The target is a DUF6883 domain-containing protein from Betaproteobacteria.

Target sequence: MAAEMLPGVECAQVERRKVLDYLLATAHPDGGPKARFFLARGARADAWETFANILIEHARRNPVVGVRDDPQGRARLFQIDCRVPMPDDSAPCIRTVWELRKGAACPRLVTAYPAV

Starting minibinder: SFEEFLKKFRELLKKIKGKSPEEAKEIAREFLKNRENSDIVVSLALSDEGHDGEYFEEALKVIMEVLNVSREEAKEILFDIEDLALPVYFERR

Folding the sequences together gives this model.
């Protein structure tokens, strides 16, 4: 049984605003439990590209565990589990979700969070 | 339609206002069991939904109005709702 890997992972893209405005953001009063998860493990907002590369590495190391078309059928969504090395030398289980538009070569990060 | 979604979304936000994070997540999960709701929320998560962010901005405005939060807090809330929708979307038949 061969593991399915994210198509186009070698050119995968992570948007700066996804990292800074969401994944590592702690704007609201209860904080961002997701952001706190990553920050506690050594991710840093002032080194957002390093964190983006960690998420891409997650997709390089781990198999696709789910595939769906988006609601309009213009893109394919890929769900990837589990472990990735973090700067604090931990290897938590996270899930990343990637979008690949039909006809495009390079997937784009939709989100990342601790795996349930 | 998106207008119908926004009406339901406003009602969701009224229900979660003042709730604990755990309670709010459960209420949002129930809202997302509706396929039309989860389809629209997943579409908001995608960067090229063909509306140039107009629908995203309208959803943010509603969050800001109902919950009385900043734009930045509203973004985090909307992204959290999107994250709740993705497992539902991948699990449905």
């Amino acid at each position: 049984m061969a593991a399915e890997m994210l198509p186009g992972v070698e050119c995968a893209q992570v948007e700066r605003r996804k990292v800074l405005d969401y994944l590592l953001a702690t704007a609201h009063p209860d904080g961002g439990p997701k952001a706190r998860f990553f920050l506690a493990r050594g991710a840093r907002a002032d080194a957002w590209e390093t964190f983006a590369n960690i998420l891409i590495e997650h997709a390089r190391r781990n198999p696709v565990v789910g595939v769906r078309d988006d609601p309009q059928g213009r893109a394919r969504l890929f769900q990837i589990d589990c472990r990735v090395p973090m700067p604090d030398d931990s290897a938590p289980c996270i899930r990343t979700v990637w979008e690949l538009r039909k006809g495009a070569a390079c997937p784009r990060l939709v989100t990342a969070y601790p795996a349930v | 339609s998106f207008e119908e979604f926004l009406k339901k979304f406003r009602e969701l936000l009224k229900k979660i206002k003042g709730k604990s994070p755990e309670e709010a997540k459960e209420i949002a999960r129930e809202f997302l069991k509706n396929r039309e709701n989860s389809d629209i929320v997943v579409s908001l998560a995608l960067s090229d939904e063909g509306h140039d962010g107009e629908y995203f901005e309208e959803a943010l405005k509603v969050i800001m109005e109902v919950l009385n939060v900043s734009r930045e807090e509203a973004k985090e809330i909307l992204f959290d709702i999107e994250d709740l929708a993705l497992p539902v979307y991948f699990e449905r038949r």

Every structure here was predicted, and every verdict on binding rests on a computed interface score rather than a measurement.

The first mutant swapped the binder's glutamates 73 and 76 to glutamine. Glu73 had rested against the target's Ala27 and His28, while Glu76 hydrogen-bonded to the backbone of Thr26 and Ala27. By the score it was level with the starting design, which remained the running best. Gln73 only grazed His28, and Gln76 touched Ala27 without the hydrogen bonds, suggesting that neither charge was essential.

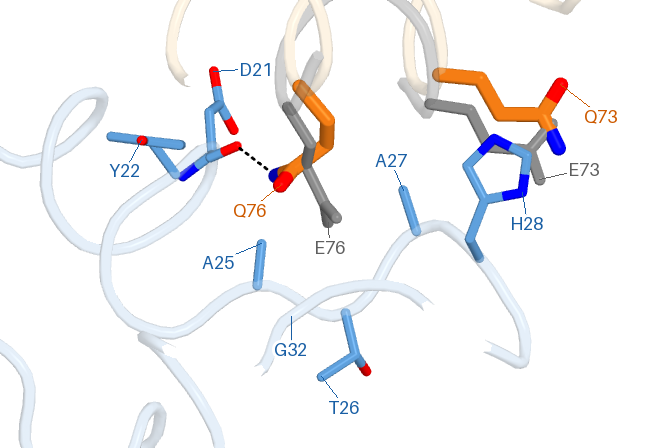
Glutamates 73 and 76 to glutamine near the target's Thr26, Ala27 and His28, with old side chains gray, new ones orange and target residues blue. Only one of the repeated predictions is pictured each time, with dashes for its possible hydrogen bonds; the text goes by what most predictions agree on, which may be fewer bonds.

Next came aspartate 83 to arginine and phenylalanine 90 to leucine. Asp83 had formed a salt bridge with the target's Lys34 and hydrogen bonds with Tyr22 and Thr111, while Phe90 lay among Gly66, Val67, Arg68, Leu77, Gln79 and Val97. The mutant was far inferior by the score, with no reliable binding position. Arginine could repel Lys34, and leucine might underfill the ring's broad site.

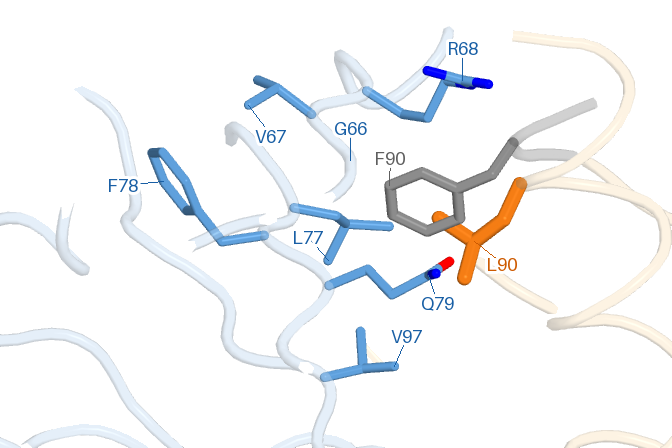
Phenylalanine 90 to leucine among the target's Val67, Arg68, Leu77 and Val97.

Serine 43 to valine was paired with phenylalanine 79 to alanine. The serine had hydrogen-bonded to the target's Gln72, and the phenylalanine had leaned on Tyr22. This pair scored as far inferior, and the prediction could not settle on a complex. Losing a hydroxyl, a ring or both may have been responsible.

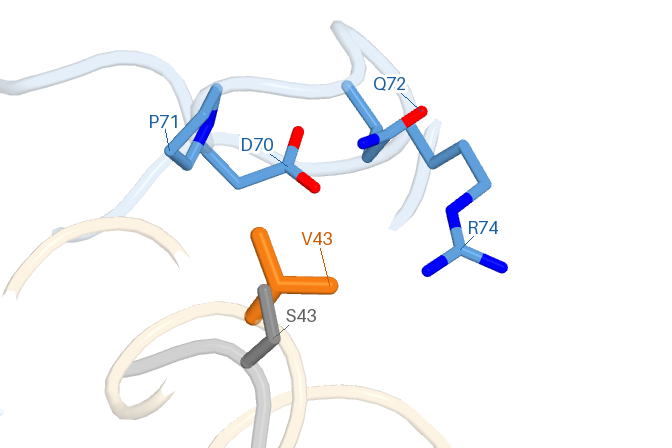
Serine 43 to valine beside the target's Pro71 and Gln72.

Another mutant took aspartate 83 to isoleucine and glutamate 91 to aspartate. Unlike the well-connected Asp83, Glu91 had merely brushed the target's Arg68. The score was far inferior and the docking uncertain. Isoleucine's side chain can neither hydrogen-bond nor pair with a lysine, making it the likelier culprit.

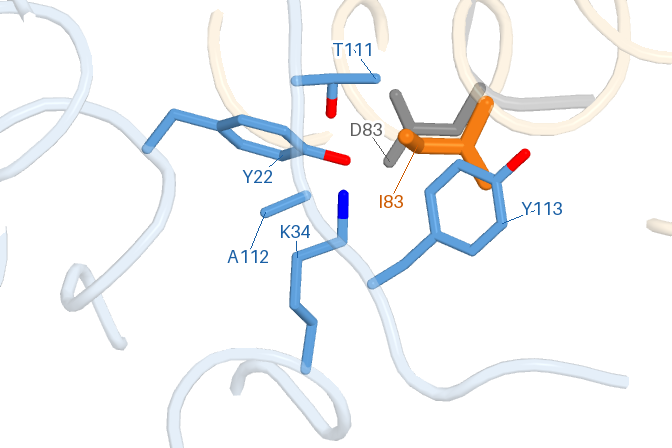
Aspartate 83 to isoleucine near the target's Tyr22, Lys34 and Thr111, with the mutant laid onto the earlier design's pose.

Aspartate 39 to glutamate came with glutamate 91 to tyrosine. Asp39 had sat against the target's Pro71, and Glu91 at the fringe of Arg68. Far inferior by the score, the mutant found no dependable placement. The modest original contacts do not explain so large a drop.

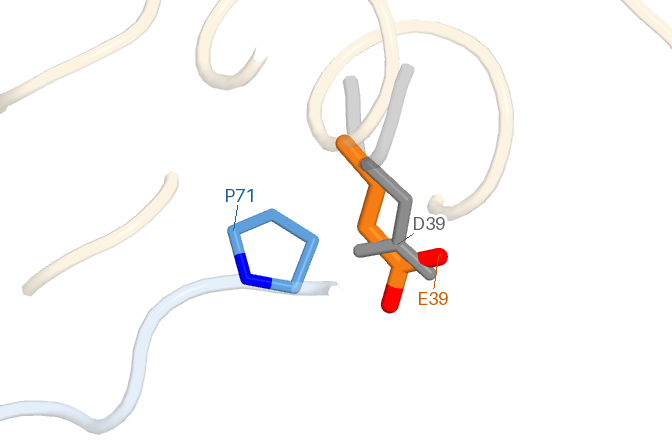
Aspartate 39 to glutamate next to the target's Pro71.

Phenylalanine 79 to arginine and aspartate 83 to serine changed both residues' contacts with the target's Tyr22. The result was far inferior, without a trustworthy complex. Adding a positive charge while removing a negative one probably suited the target's nearby Lys18 and Lys34 poorly.

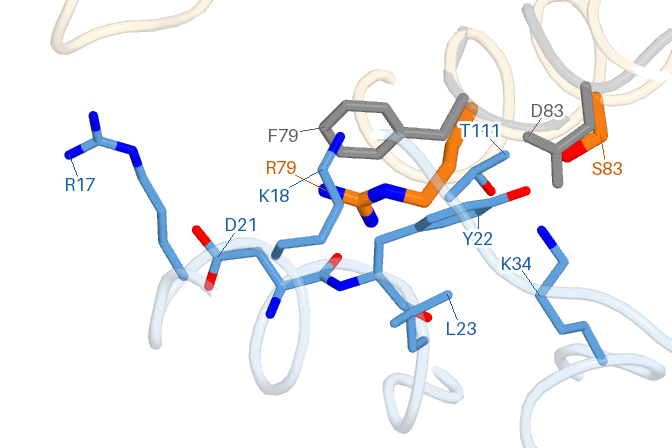
Phenylalanine 79 to arginine and aspartate 83 to serine near the target's Lys18, Tyr22 and Lys34, with the mutant laid onto the earlier design's pose.

Phenylalanine 90 to leucine returned, now with glutamate 91 to leucine, altering the ring beside the target's Leu77 and its neighbor near Arg68. The score put it far below the running best, and its position was unresolved. Both Leu90 mutants had now fared badly, hinting that hydrophobicity alone could not replace the ring.

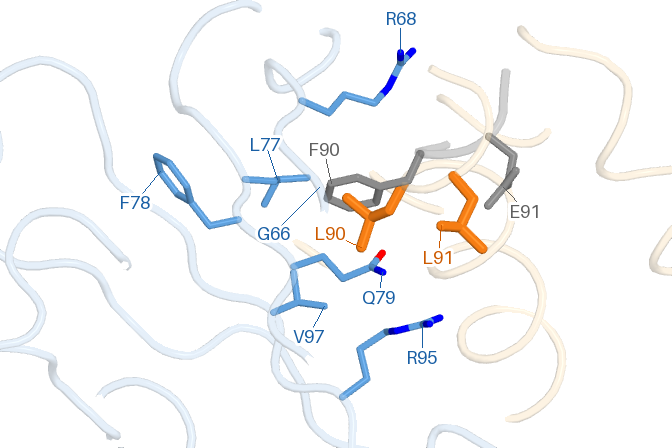
Phenylalanine 90 and glutamate 91 to leucine near the target's Arg68, Leu77 and Val97.

Lysine 75 to valine was combined with phenylalanine 90 to tyrosine. Lys75 had made a salt bridge with the target's Asp21, and Phe90 had filled the site by Leu77 and Val97. The mutant proved far inferior and could not be placed with confidence. Valine cannot make that bridge, and tyrosine's hydroxyl may have crowded a snug site.

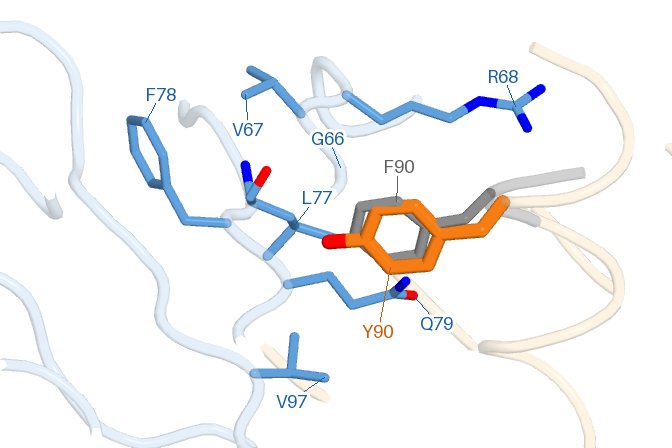
Phenylalanine 90 to tyrosine among the target's Gly66, Leu77, Gln79 and Val97.

Then came glycine 50 to glutamine and glutamate 76 to threonine. Gly50, in a loop, had no lasting target contact, whereas Glu76 bonded to the backbone of the target's Thr26 and Ala27. This mutant was superior by the score and became the running best. Gln50 stayed clear of the target, and Thr76 met His28. The binder's Asp80 gained a salt bridge to the target's Lys34, and Leu46 a backbone hydrogen bond to its Arg108, so a small reseating may have helped.

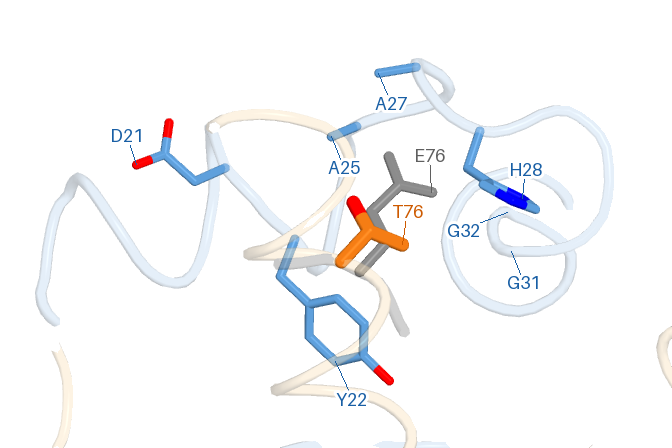
Glutamate 76 to threonine beside the target's Ala27 and His28.

On that background, alanine 45 went to phenylalanine and glutamate 82 to leucine. They had only skimmed the target's Val110 and Lys18, respectively. The score was inferior. Leu82 reached the target's Thr111, but Phe45 still hardly met Val110, and the binder's Leu46 lost its backbone bonds to Arg101 and Arg108. The added bulk may have shifted the helix.

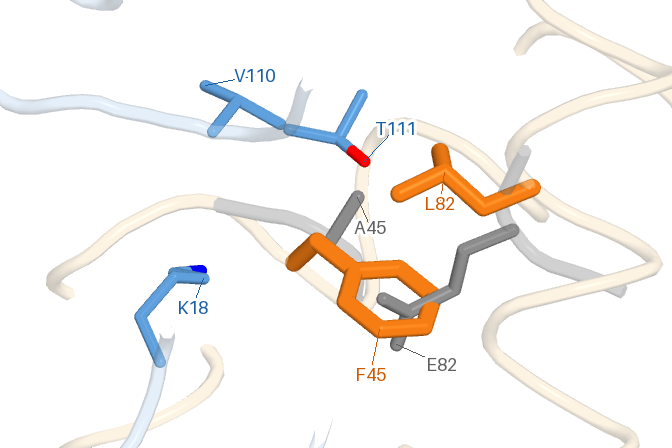
Alanine 45 to phenylalanine and glutamate 82 to leucine near the target's Lys18, Val110 and Thr111.

Proline 21 to lysine accompanied arginine 92 to glutamine. Pro21 had no persistent target contact, while Arg92 made a backbone hydrogen bond with the target's Arg68. By the score, the pair was far inferior. Lys21 touched the target's Asp30, but Gln92 lost the hydrogen bond, and the binder's Asp80 lost its bridge to Lys34. The new contact apparently could not compensate.

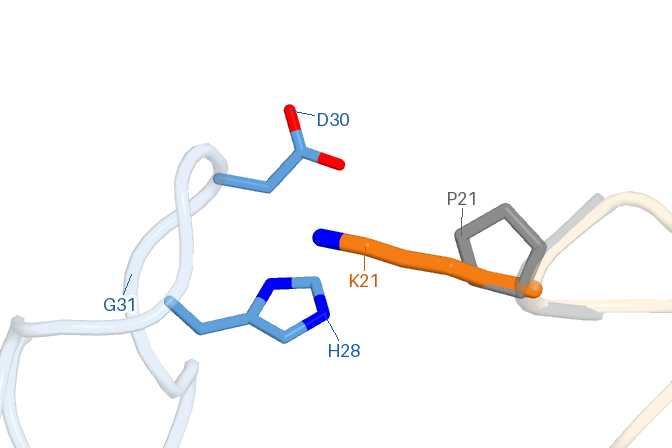
Proline 21 to lysine near the target's His28 and Asp30.

Valine 42 to alanine and lysine 75 to asparagine replaced residues that had met the target's Pro71 and Asp21, respectively. The mutant came out far inferior, with no convincing docked arrangement. The shorter side chains presumably gave up both a hydrophobic contact and a salt bridge.

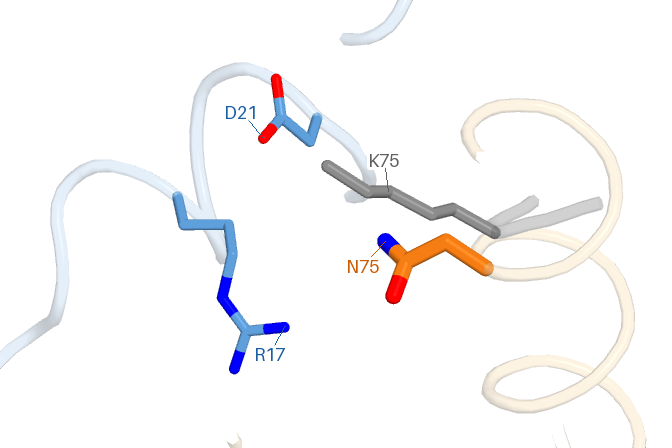
Lysine 75 to asparagine near the target's Arg17 and Asp21.

Histidine 51 to glycine was tried with phenylalanine 79 to serine. His51 had hydrogen-bonded to the target's Arg101, and Phe79 lay against Tyr22. The score ranked this mutant as inferior. Ser79 still touched Tyr22, but Gly51 made no regular contact, and the binder's Leu46 backbone bonds and Lys75 salt bridge disappeared. Glycine may have loosened the loop.

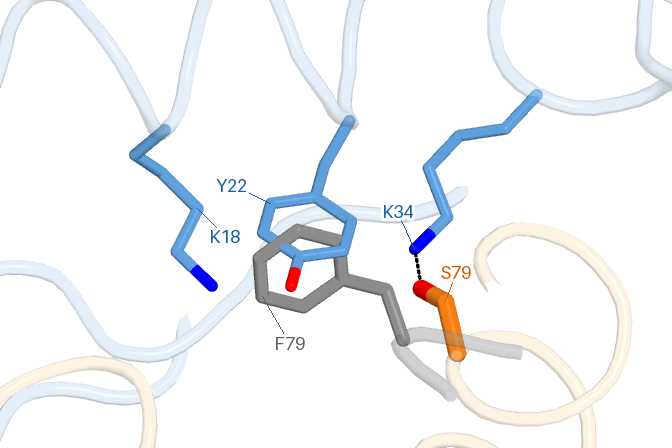
Phenylalanine 79 to serine near the target's Lys18, Tyr22 and Lys34.

Histidine 51 to tyrosine and leucine 86 to alanine altered contacts with the target's Arg101 and Val97, respectively. The outcome was far inferior, and the binding position was in doubt. Alanine may have left a hydrophobic gap, or tyrosine may have fitted poorly beside Arg101.

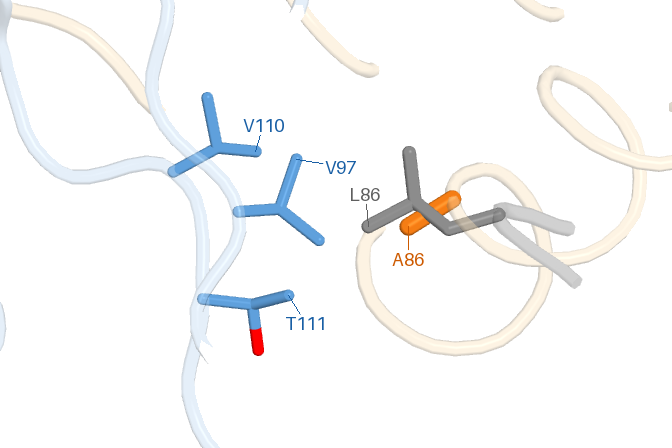
Leucine 86 to alanine near the target's Val97, Val110 and Thr111.

Leucine 46 to alanine came with arginine 93 to methionine. Leu46 had nestled among the target's Asp70, Leu77, Glu99 and Val110, while Arg93 sat near the like-charged Arg68. This too was far inferior by the score, yielding no credible complex. Removing a repulsion should have helped, so the lost leucine packing was the more plausible cause.

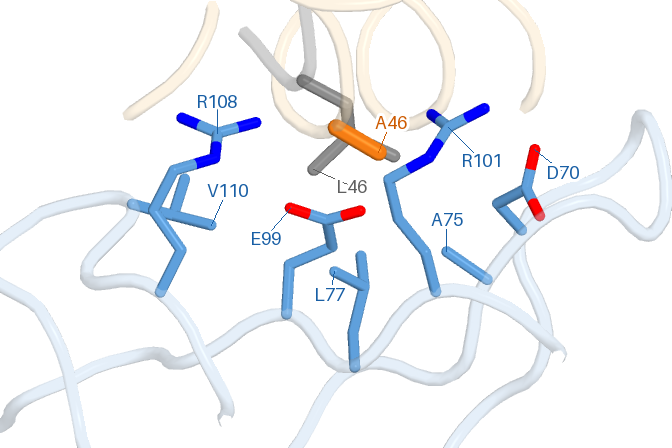
Leucine 46 to alanine among the target's Asp70, Leu77, Glu99 and Val110.

Serine 43 to glutamate was joined by proline 87 to methionine. Ser43 had hydrogen-bonded to the target's Gln72, and Pro87 had scarcely reached Tyr113. The score was superior, and both swaps entered the running best. Glu43 lay along the target's Pro71 and Gln72 and bonded to the latter's backbone, despite the nearby negative Asp70. Met87 settled against Tyr113. Longer reach may have helped at either site, and removing proline may have steadied the helix.

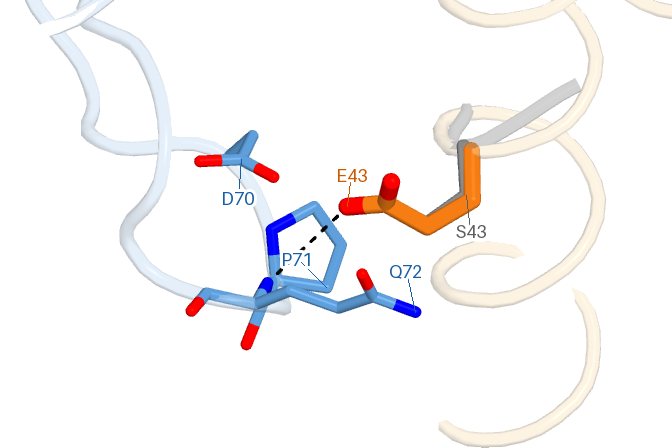
Serine 43 to glutamate beside the target's Asp70, Pro71 and Gln72.

Aspartate 48 to glutamate and tyrosine 89 to tryptophan followed. Asp48 now formed a salt bridge with the target's Lys18, while Tyr89 contacted Arg68, Asp70, Pro71 and Leu77 and hydrogen-bonded to the backbone of Asp69. The mutant scored as far inferior. Glu48 lost steady contact, and Trp89 kept the packing but traded the Asp69 bond for a backbone bond to Arg68. Either the tyrosine hydroxyl or the shorter acid may have mattered.

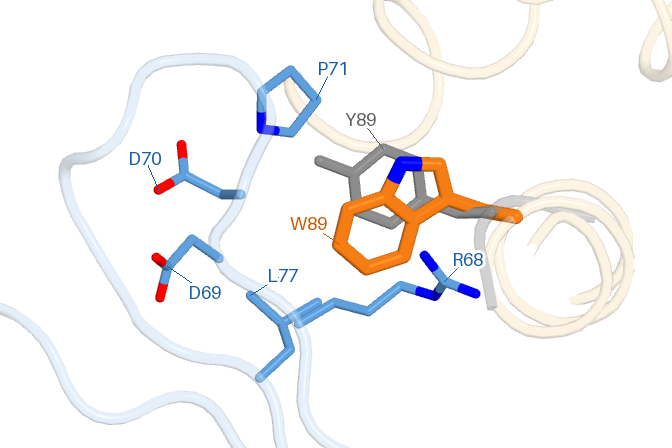
Tyrosine 89 to tryptophan beside the target's Arg68, Asp69, Pro71 and Leu77.

Serine 38 to threonine was paired with phenylalanine 79 to serine. Ser38 had no stable target contact, and Phe79 lay against the target's Tyr22. Superior by the score, this mutant became the running best. Thr38 stayed off the target, while Ser79 hydrogen-bonded to Lys34. The binder's Lys75 moved against Tyr22, as Asp80 and Asp83 lost their bonds to it. Ser79 had earlier appeared in an inferior mutant, so its value may depend on the accompanying swaps.

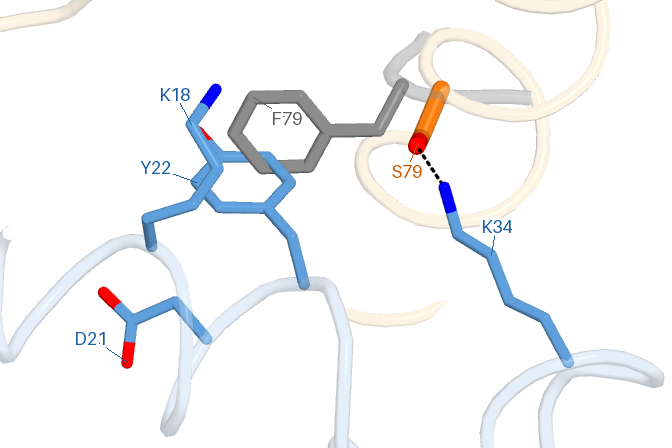
Phenylalanine 79 to serine near the target's Asp21, Tyr22 and Lys34.

Aspartate 48 to tyrosine came with lysine 75 to glutamate. Asp48 now sat near the target's like-charged Glu15, while Lys75 bridged to Asp21 and touched Tyr22. The score was inferior. Tyr48 met the target's Arg101, but Glu75 lost both contacts and only grazed Arg17. Reversing the charge opposite Asp21 probably outweighed any gain.

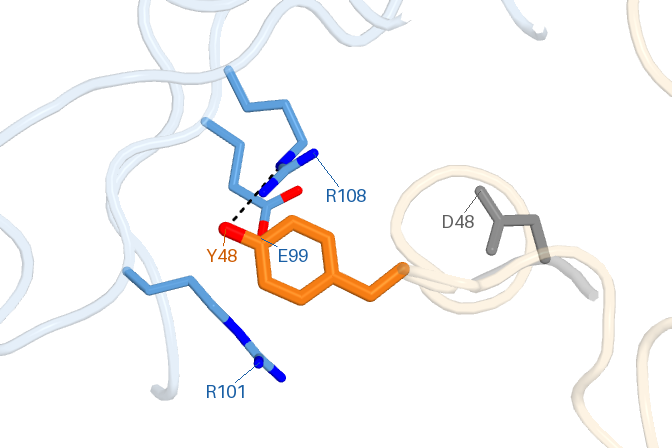
Aspartate 48 to tyrosine near the target's Glu99, Arg101 and Arg108, with the old binder laid onto the new pose.

The overall best was the mutant that added Thr38 and Ser79 to the earlier Gln50, Thr76, Glu43 and Met87. It was far superior to the start by the score, with a confidently predicted interface.

Final sequence: SFEEFLKKFRELLKKIKGKSPEEAKEIAREFLKNRENTDIVVELALSDEQHDGEYFEEALKVIMEVLNVSREEAKTILSDIEDLALMVYFERR

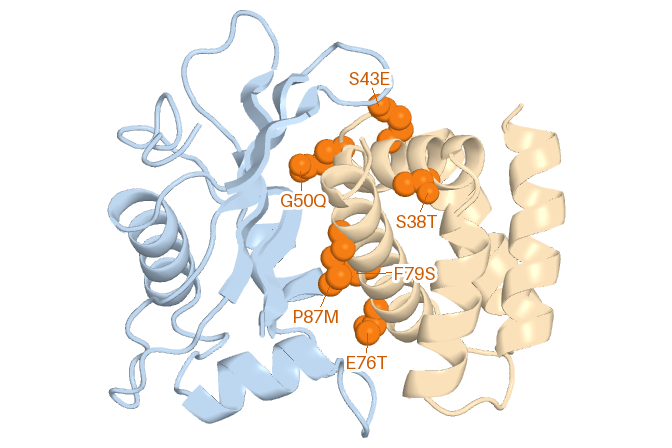
The final complex, with the target pale blue, the binder pale orange and side chains that differ from the start as orange spheres.

The predictions favor a binder that covers the target's strands around Leu77 with Leu46, Tyr89 and Phe90: a full-sized aliphatic side chain, a ring with a hydroxyl for the Asp69 backbone, and a plain aromatic ring. They also favor a positive residue at binder position 75, facing the target's Asp21, and an acid at 83, facing Lys34 and Thr111. Around these, the best design used Val42 and Glu43 against the target's Pro71, Met87 against Tyr113, Ser79 toward Lys34, and the backbone of Arg92 toward Arg68.

The predictions argue against shrinking the binder's Val42, Leu46 or Leu86, replacing its aromatics at 89 and 90, or removing the charges at 75 and 83. Positions 73, 76 and 79 look more adaptable. Since every mutant carried a pair of swaps, each preference remains an inference.